Student: Which surface of ribosomal protein uL23 does this nanobody cover?

Target: MNPRNVVIRPVVSEKSYALLAAGKYTFRVHDRAHKTQIRQAVEEIFGVRVLAVRTMNVKPKPKRRGHTSGHRRKWKKAVVQLHPDDSIELFEGQEA

Starting binder: QVQLVETGGGLVQAGGSLRLSCAASGRTISDYSMAWFRQAPGTEREFVALINKYGYAGYADSVKGRFVISRDNDKNMAYLQMNSLKSEDTAIYYCGASSGSPRGLPKRPSDIDYWGQGTQVTVSS

Structure prediction before any mutation:
């Protein structure tokens, strides 16, 4: 799988920001991406060494009266642990 | 062979902005990392910014938060938006292309396979 198609974008949230202190970076990834594909893609895209990858599926919010805009698809998140000497520079750090 | 031509340099007052363009010809830049370097008189050519073929950008500490590198593979162009310019930014700015740099991060002049001829940027105090 092409690295451009595996790693979609950084996830920027209060929780993901807190993980940076532990060397952990959070990304939205392709639904079908395996941990090995994610590791290889992150290493190639950012020029870093990846020690571990954890993936999880993010459920859309349940439908609620008044504010549900229809059915939304689950998306996949990956938390990537880098080697202690490596970092990923997120210029301006505002986008996910 | 890749040929690179920089444009957009000039004289600007401190605090001002300039946008440099790097037009590539001969081959598409889609498989290259692109970089900007600069050289003031009496100094070595120094790294300013890079953007790899995946769109990951990196910056020298002296320009972080002020400069933004980008690329447009369809137009075969790379750009450097320079904001909040300081007199210390006065230099000749060079566009570079690299296909084989370590980890795709061409931060050294030796990592660059093709250079443009440069464009002068002068920031008046």
């Amino acid at each position: 799988m092409n690295p451009r198609n595996v790693v979609i974008r950084p996830v920027v949230s209060e929780k993901s920001y807190a993980l940076l202190a532990a060397g952990k970076y959070t990304f939205r990834v392709h639904d079908r991406a395996h941990k090995t594909q994610i590791r290889q893609a992150v290493e190639e895209i950012f020029g870093v060494r990846v020690l571990a990858v954890r993936t999880m599926n993010v459920k859309p919010k349940p439908k609620r009266r008044g504010h549900t805009s229809g059915h939304r698809r689950k998306w996949k998140k990956a938390v990537v642990q880098l080697h202690p000497d490596d970092s990923i520079e997120l210029f301006e750090g505002q986008e996910a | 062979q890749v040929q690179l031509v920089e444009t957009g340099g000039g004289l600007v007052q401190a605090g001002g902005s300039l946008r440099l363009s790097c037009a590539a010809s001969g081959r598409t830049i889609s498989d290259y990392s692109m970089a900007w370097f600069r050289q003031a008189p009496g100094t070595e050519r120094e790294f300013v910014a890079l953007i790899n073929k995946y769109g990951y950008a990196g910056y020298a500490d002296s320009v972080k938060g002020r400069f933004v590198i980008s690329r447009d593979n369809d137009k075969n162009m790379a750009y450097l938006q320079m904001n909040s310019l300081k007199s210390e930014d006065t230099a000749i700015y060079y566009c570079g292309a690299s296909s084989g740099s370590p980890r795709g991060l061409p931060k050294r002049p030796s990592d660059i396979d093709y250079w443009g001829q440069g464009t002068q940027v002068t920031v008046s105090s």

Tutor: A helical patch and neighbouring loops, including target P3, R4, E44 to G47, I88 and E89, reached mainly by the binder's CDR2. Numbering is sequential along each chain, not an antibody scheme. Every structure and change in binding here is predicted, not measured.

Student: Binder Y54 packs on target P3, R4, E44 and I45 and hydrogen-bonds to E44. Does Y54->I weaken or strengthen the association?

Tutor: The prediction is much weaker binding, with no reliable pose. Isoleucine probably cannot replace the broad ring and its hydroxyl.

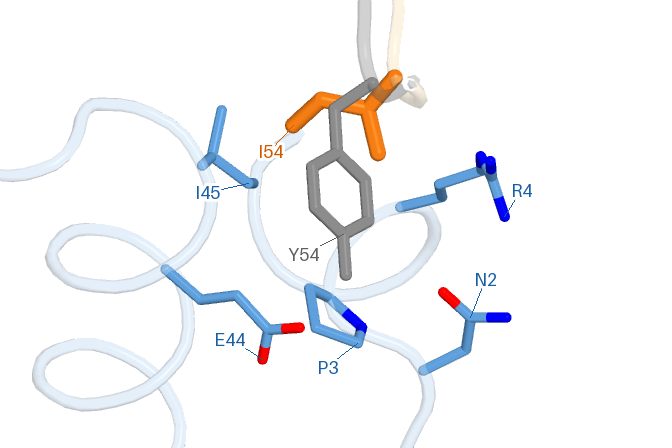
Y54->I overlaid on the earlier pose near target P3, R4, E44 and I45, with the old side chain gray, the new orange and the target blue. In every panel, a dashed line is a polar contact in that particular model; only those that persist from model to model count as bonds in the text.

Student: Binder P102 has no steady contact, while R103 packs on target G47, hydrogen-bonds to its backbone and lies near the like-charged R49. Suppose we introduce P102->I/R103->F?

Tutor: Binding would probably weaken greatly, and no clear pose emerges. Losing proline's rigidity or adding a bulky ring could unsettle CDR3.

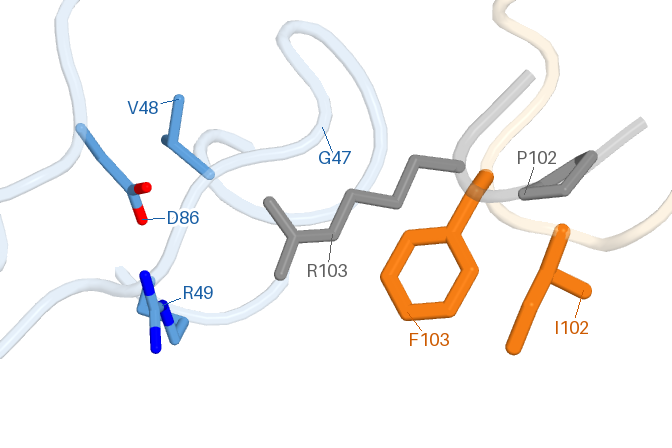
P102->I/R103->F overlaid on the earlier pose near target G47, R49 and D86.

Student: Binder Y56 packs on target F46 and I88 and hydrogen-bonds to the E89 backbone; L105 rests on G47. Would Y56->N/L105->Q bind less well?

Tutor: Yes, less well in the model, and its placement is uncertain. Both swaps trade nonpolar surface for amides, which may suit this greasy patch poorly.

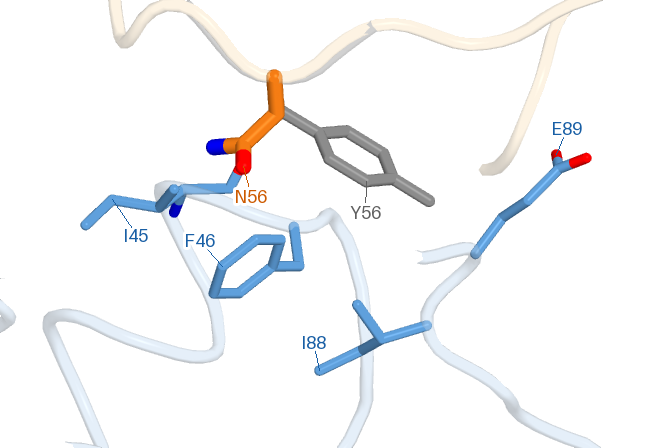
Y56->N/L105->Q overlaid on the earlier pose, showing position 56 near target F46, I88 and E89.

Student: Binder K53 hydrogen-bonds through its backbone to target R4; Y59 has no steady contact. Is K53->Y/Y59->W an improvement?

Tutor: No, a predicted regression, without a dependable pose. Larger rings may crowd CDR2, though the contacts don't explain it.

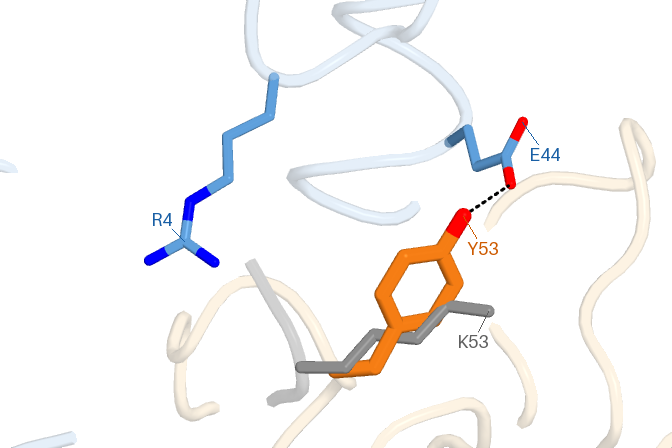
K53->Y near target R4 and E44.

Student: Neither A57 nor Y59 steadily touches the target. Does A57->R/Y59->L weaken or strengthen binding?

Tutor: It strengthens predicted binding and becomes the current lead. R57 packs on target G93 and Q94, with a backbone hydrogen bond to Q94, while L59 grazes G93. Binder Y56 gains packing on E89 and Q94, and K64 on E92. Together the swaps seem to engage the target's tail.

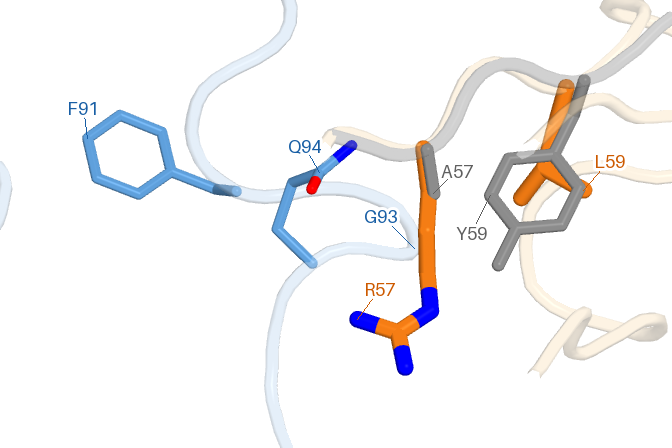
A57->R/Y59->L near target F91, G93 and Q94.

Student: Given those contacts of R57 and L59, what would R57->T/L59->Q do?

Tutor: Binding would probably weaken. T57 hydrogen-bonds to target Q94 but loses the packing, Q59 makes no steady contact, and binder Y56 stops packing on I88 and E89. Hydrogen bonds apparently don't compensate.

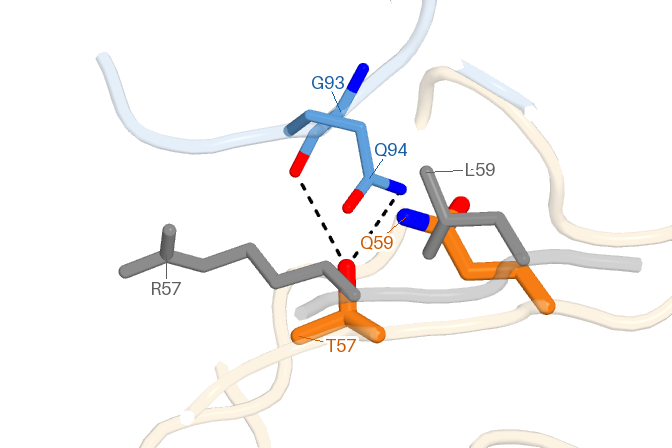
R57->T/L59->Q near target G93 and Q94.

Student: In the current lead, Y56 packs on target F46, I88, E89 and Q94, and R103 adds a salt bridge with D86 to its G47 contacts. Would Y56->I/R103->D bind less well?

Tutor: Yes, far less well by prediction, with no settled pose. Isoleucine lacks tyrosine's reach and hydroxyl, and aspartate may repel target D86.

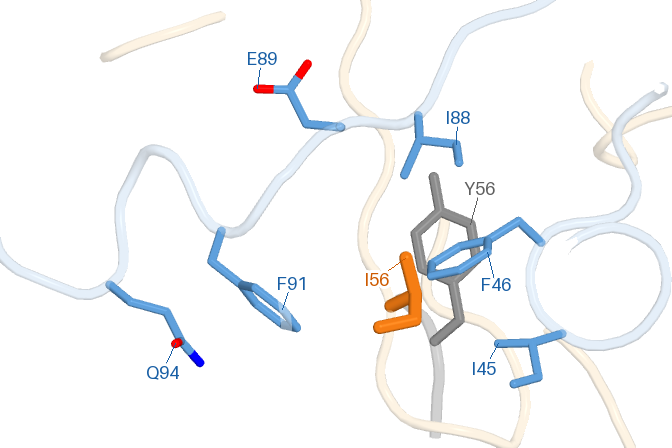
Y56->I near target F46, I88, E89 and Q94.

Student: Binder N52 hydrogen-bonds to the target's I45 backbone, and Y56 to that of E89. Does N52->L/Y56->L improve things?

Tutor: No, it is a large computed regression, with no trustworthy pose. Leucine side chains can make neither bond, a plausible cause.

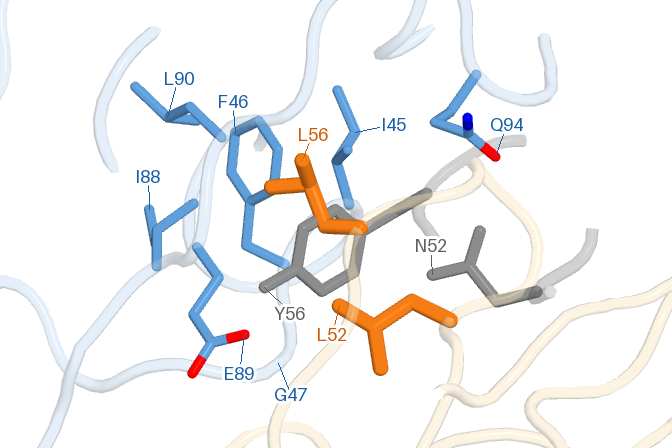
N52->L/Y56->L near target I45, F46, I88 and E89.

Student: Binder G58 brushes target Q94, and R103 still contacts G47 and D86. Is the association weaker or stronger with G58->L/R103->N?

Tutor: Stronger, as modelled, so this becomes the current lead. L58 grazes target E89, N103 only skims G47, and binder L59 now packs on G93. That packing, or removing a positive charge near target R49, may outweigh the lost bonds; neither swap is isolated.

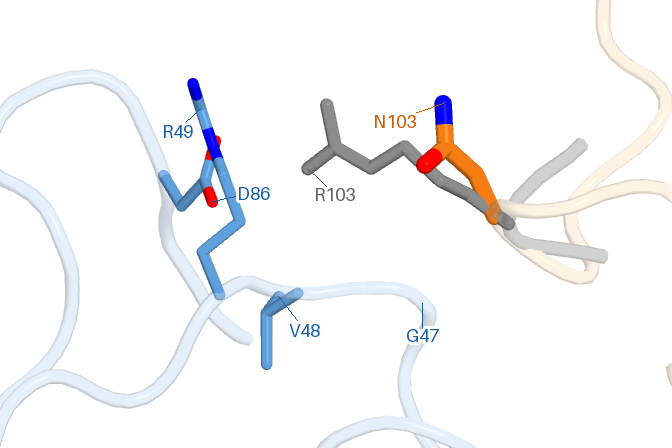
R103->N near target G47, R49 and D86.

Student: With L59 on target G93 and N103 skimming G47, suppose we make L59->R/N103->T?

Tutor: Expect weaker binding. R59 hydrogen-bonds to the target's E92 backbone and T103 brushes E43, E44 and G47, but binder R57 leaves G93. Lost packing there may be the cost.

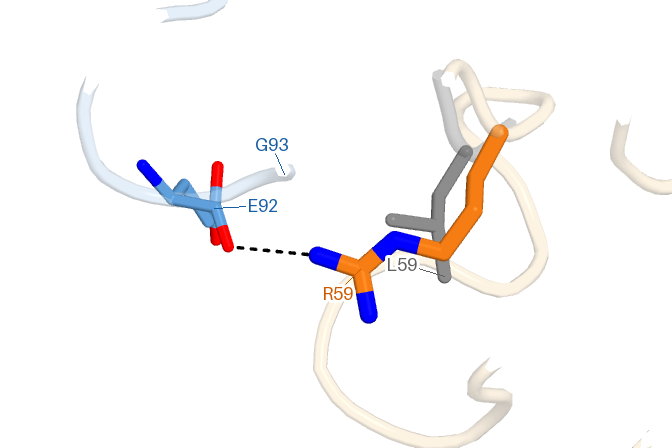
L59->R near target E92 and G93.

Student: K53 bonds to target R4, and Y54 covers P3, R4, E44 and I45. Would K53->T/Y54->D bind less well than the current lead?

Tutor: Yes, much less well in the prediction, which finds no convincing pose. Aspartate removes the ring and probably puts negative charge against target E44.

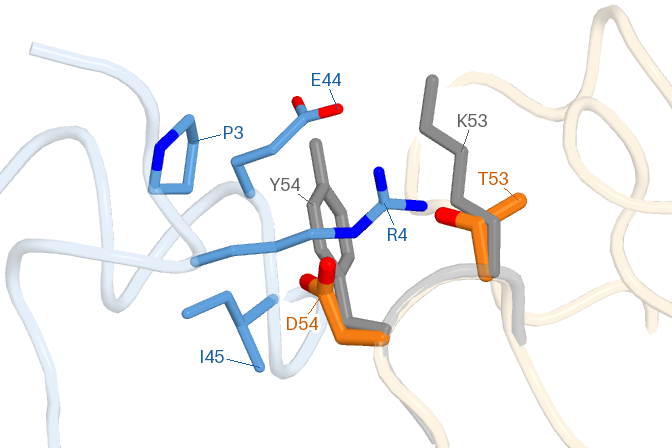
K53->T/Y54->D overlaid on the earlier pose near target P3, R4, E44 and I45.

Student: Y56 sits against target F46 and I88, and L59 against G93. Is Y56->W/L59->F an improvement?

Tutor: No, a steep predicted regression, with the pose left uncertain. Being aromatic may not suffice: tryptophan is bulkier and lacks tyrosine's hydroxyl, though phenylalanine could also interfere.

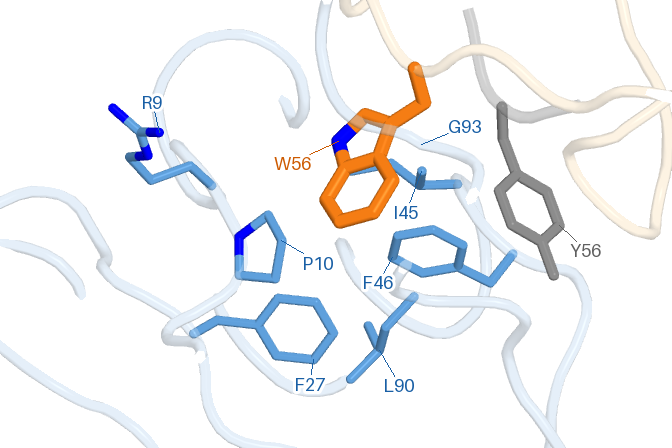
Y56->W near target F27, I45, F46 and L90.

Student: N52 bonds to the target's I45 backbone. Does N52->D alone weaken or strengthen binding?

Tutor: It sharply weakens predicted binding, leaving no credible pose. Aspartate is similar in shape but cannot donate a hydrogen bond, so the backbone carbonyl probably needs asparagine's amide.

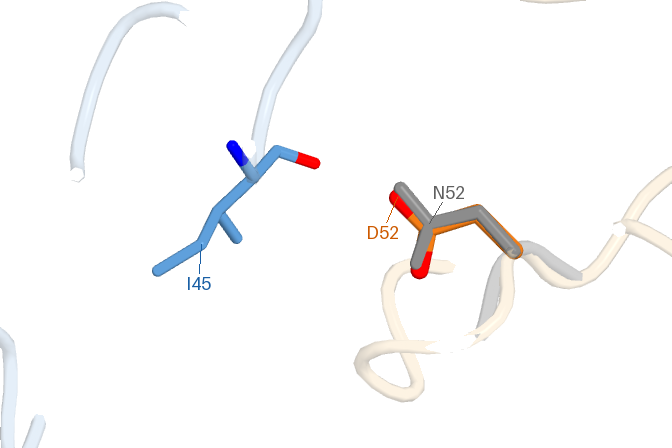
N52->D overlaid on the earlier pose near target I45.

Student: In the current lead, L59 packs on target G93 and L105 on F46. What would happen with L59->G/L105->A?

Tutor: Binding would likely weaken greatly. Neither small residue keeps a steady contact, suggesting that nonpolar bulk matters at one or both positions.

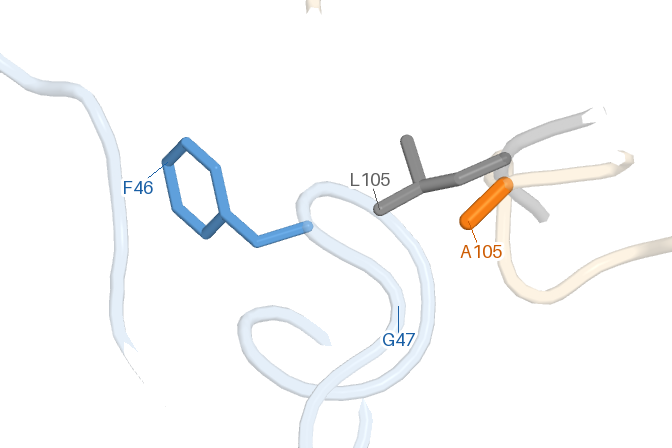
L105->A near target F46 and G47.

Student: Binder G55 grazes target Q94, beside Y56 with its packing and E89 bond. Would G55->V/Y56->R bind less well?

Tutor: Yes, far less well as computed, and no pose is dependable. Arginine may suit the nonpolar patch poorly, and branched valine may strain the turn.

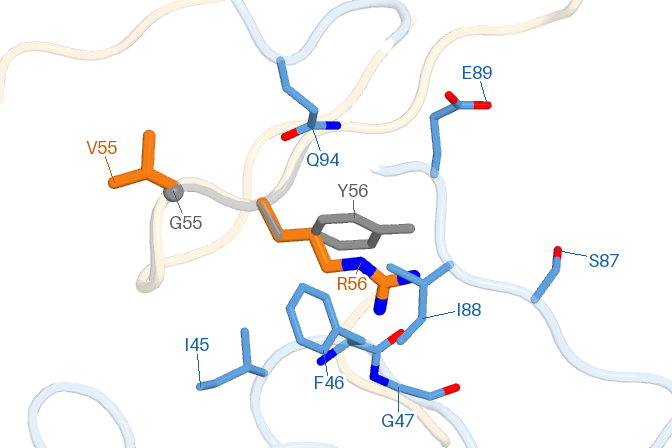
G55->V/Y56->R overlaid on the earlier pose near target F46, I88, E89 and Q94.

Student: Starting again from that light contact between G55 and target Q94, is G55->D an improvement?

Tutor: Yes, a predicted improvement, and it becomes the current lead. D55 still only grazes Q94, so the contacts don't explain the gain.

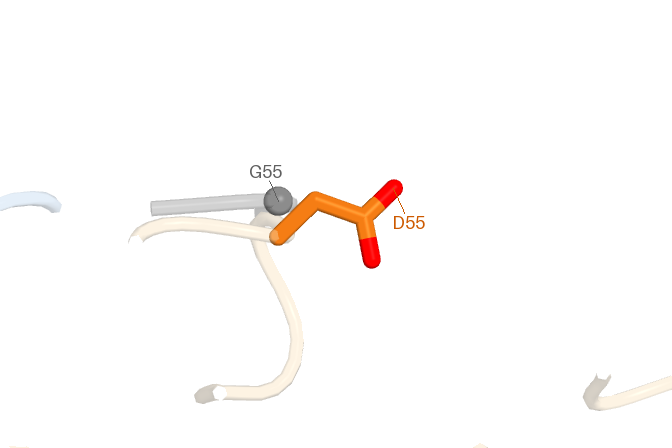
G55->D, with no target residue close enough to draw.

Student: R57 packs on target G93 and Q94, and L59 on G93. Does R57->T/L59->Y weaken or strengthen the association?

Tutor: It weakens it in the model. Neither new residue holds a steady contact. Binder Y56 gains target L90 but loses Q94, and L58 packs on E89. The grip on the tail seems to loosen.

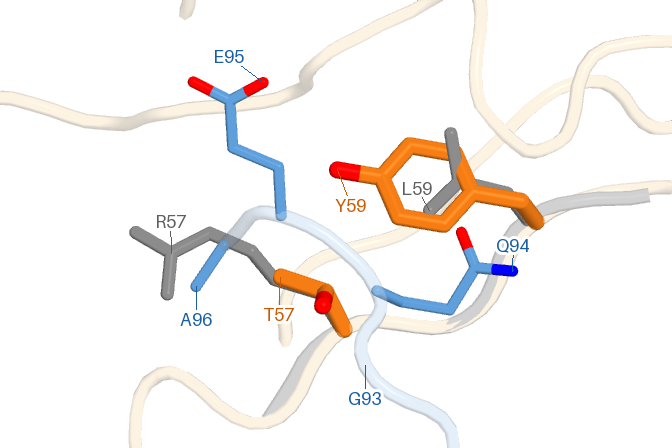
R57->T/L59->Y near target G93, Q94 and E95.

Student: Which design comes out best overall?

Tutor: The one carrying G55->D/A57->R/G58->L/Y59->L/R103->N. It is predicted to bind far better than the start, with moderate confidence in its interface.

Final binder: QVQLVETGGGLVQAGGSLRLSCAASGRTISDYSMAWFRQAPGTEREFVALINKYDYRLLADSVKGRFVISRDNDKNMAYLQMNSLKSEDTAIYYCGASSGSPNGLPKRPSDIDYWGQGTQVTVSS

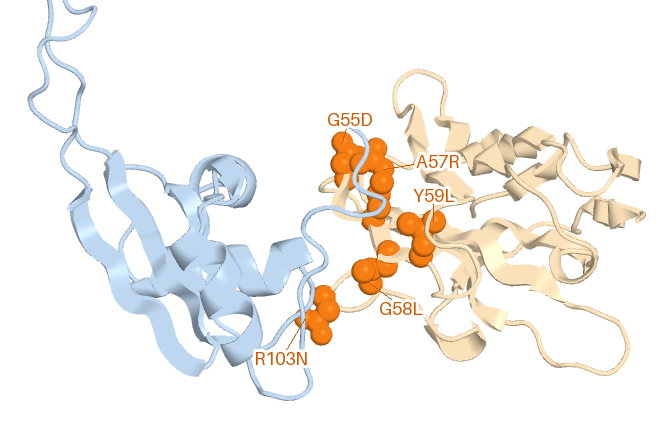
The final complex, with the target pale blue, the binder pale orange and changed side chains as orange spheres.

Student: So what does this target want from a binder?

Tutor: The predictions favor a CDR2 core: N52's amide at the target's I45 backbone, Y54 across P3, R4, E44 and I45, and Y56 against F46 and I88, bonding to the E89 backbone. Every variant replacing Y56 fares worse, though each also carries another swap.

Around that core, they favor long R57 and nonpolar L59 against target G93 and Q94, L105 near F46 and G47, and keeping K53's backbone bond to R4 and framework K64's salt bridge with E89. Binder D55 helps for unclear reasons, and L58 and N103 are supported only as a pair.

They argue against acidic residues at binder positions 52 and 54, losing either core tyrosine, shrinking both contact leucines, and trading packing on the target's tail for extra hydrogen bonds.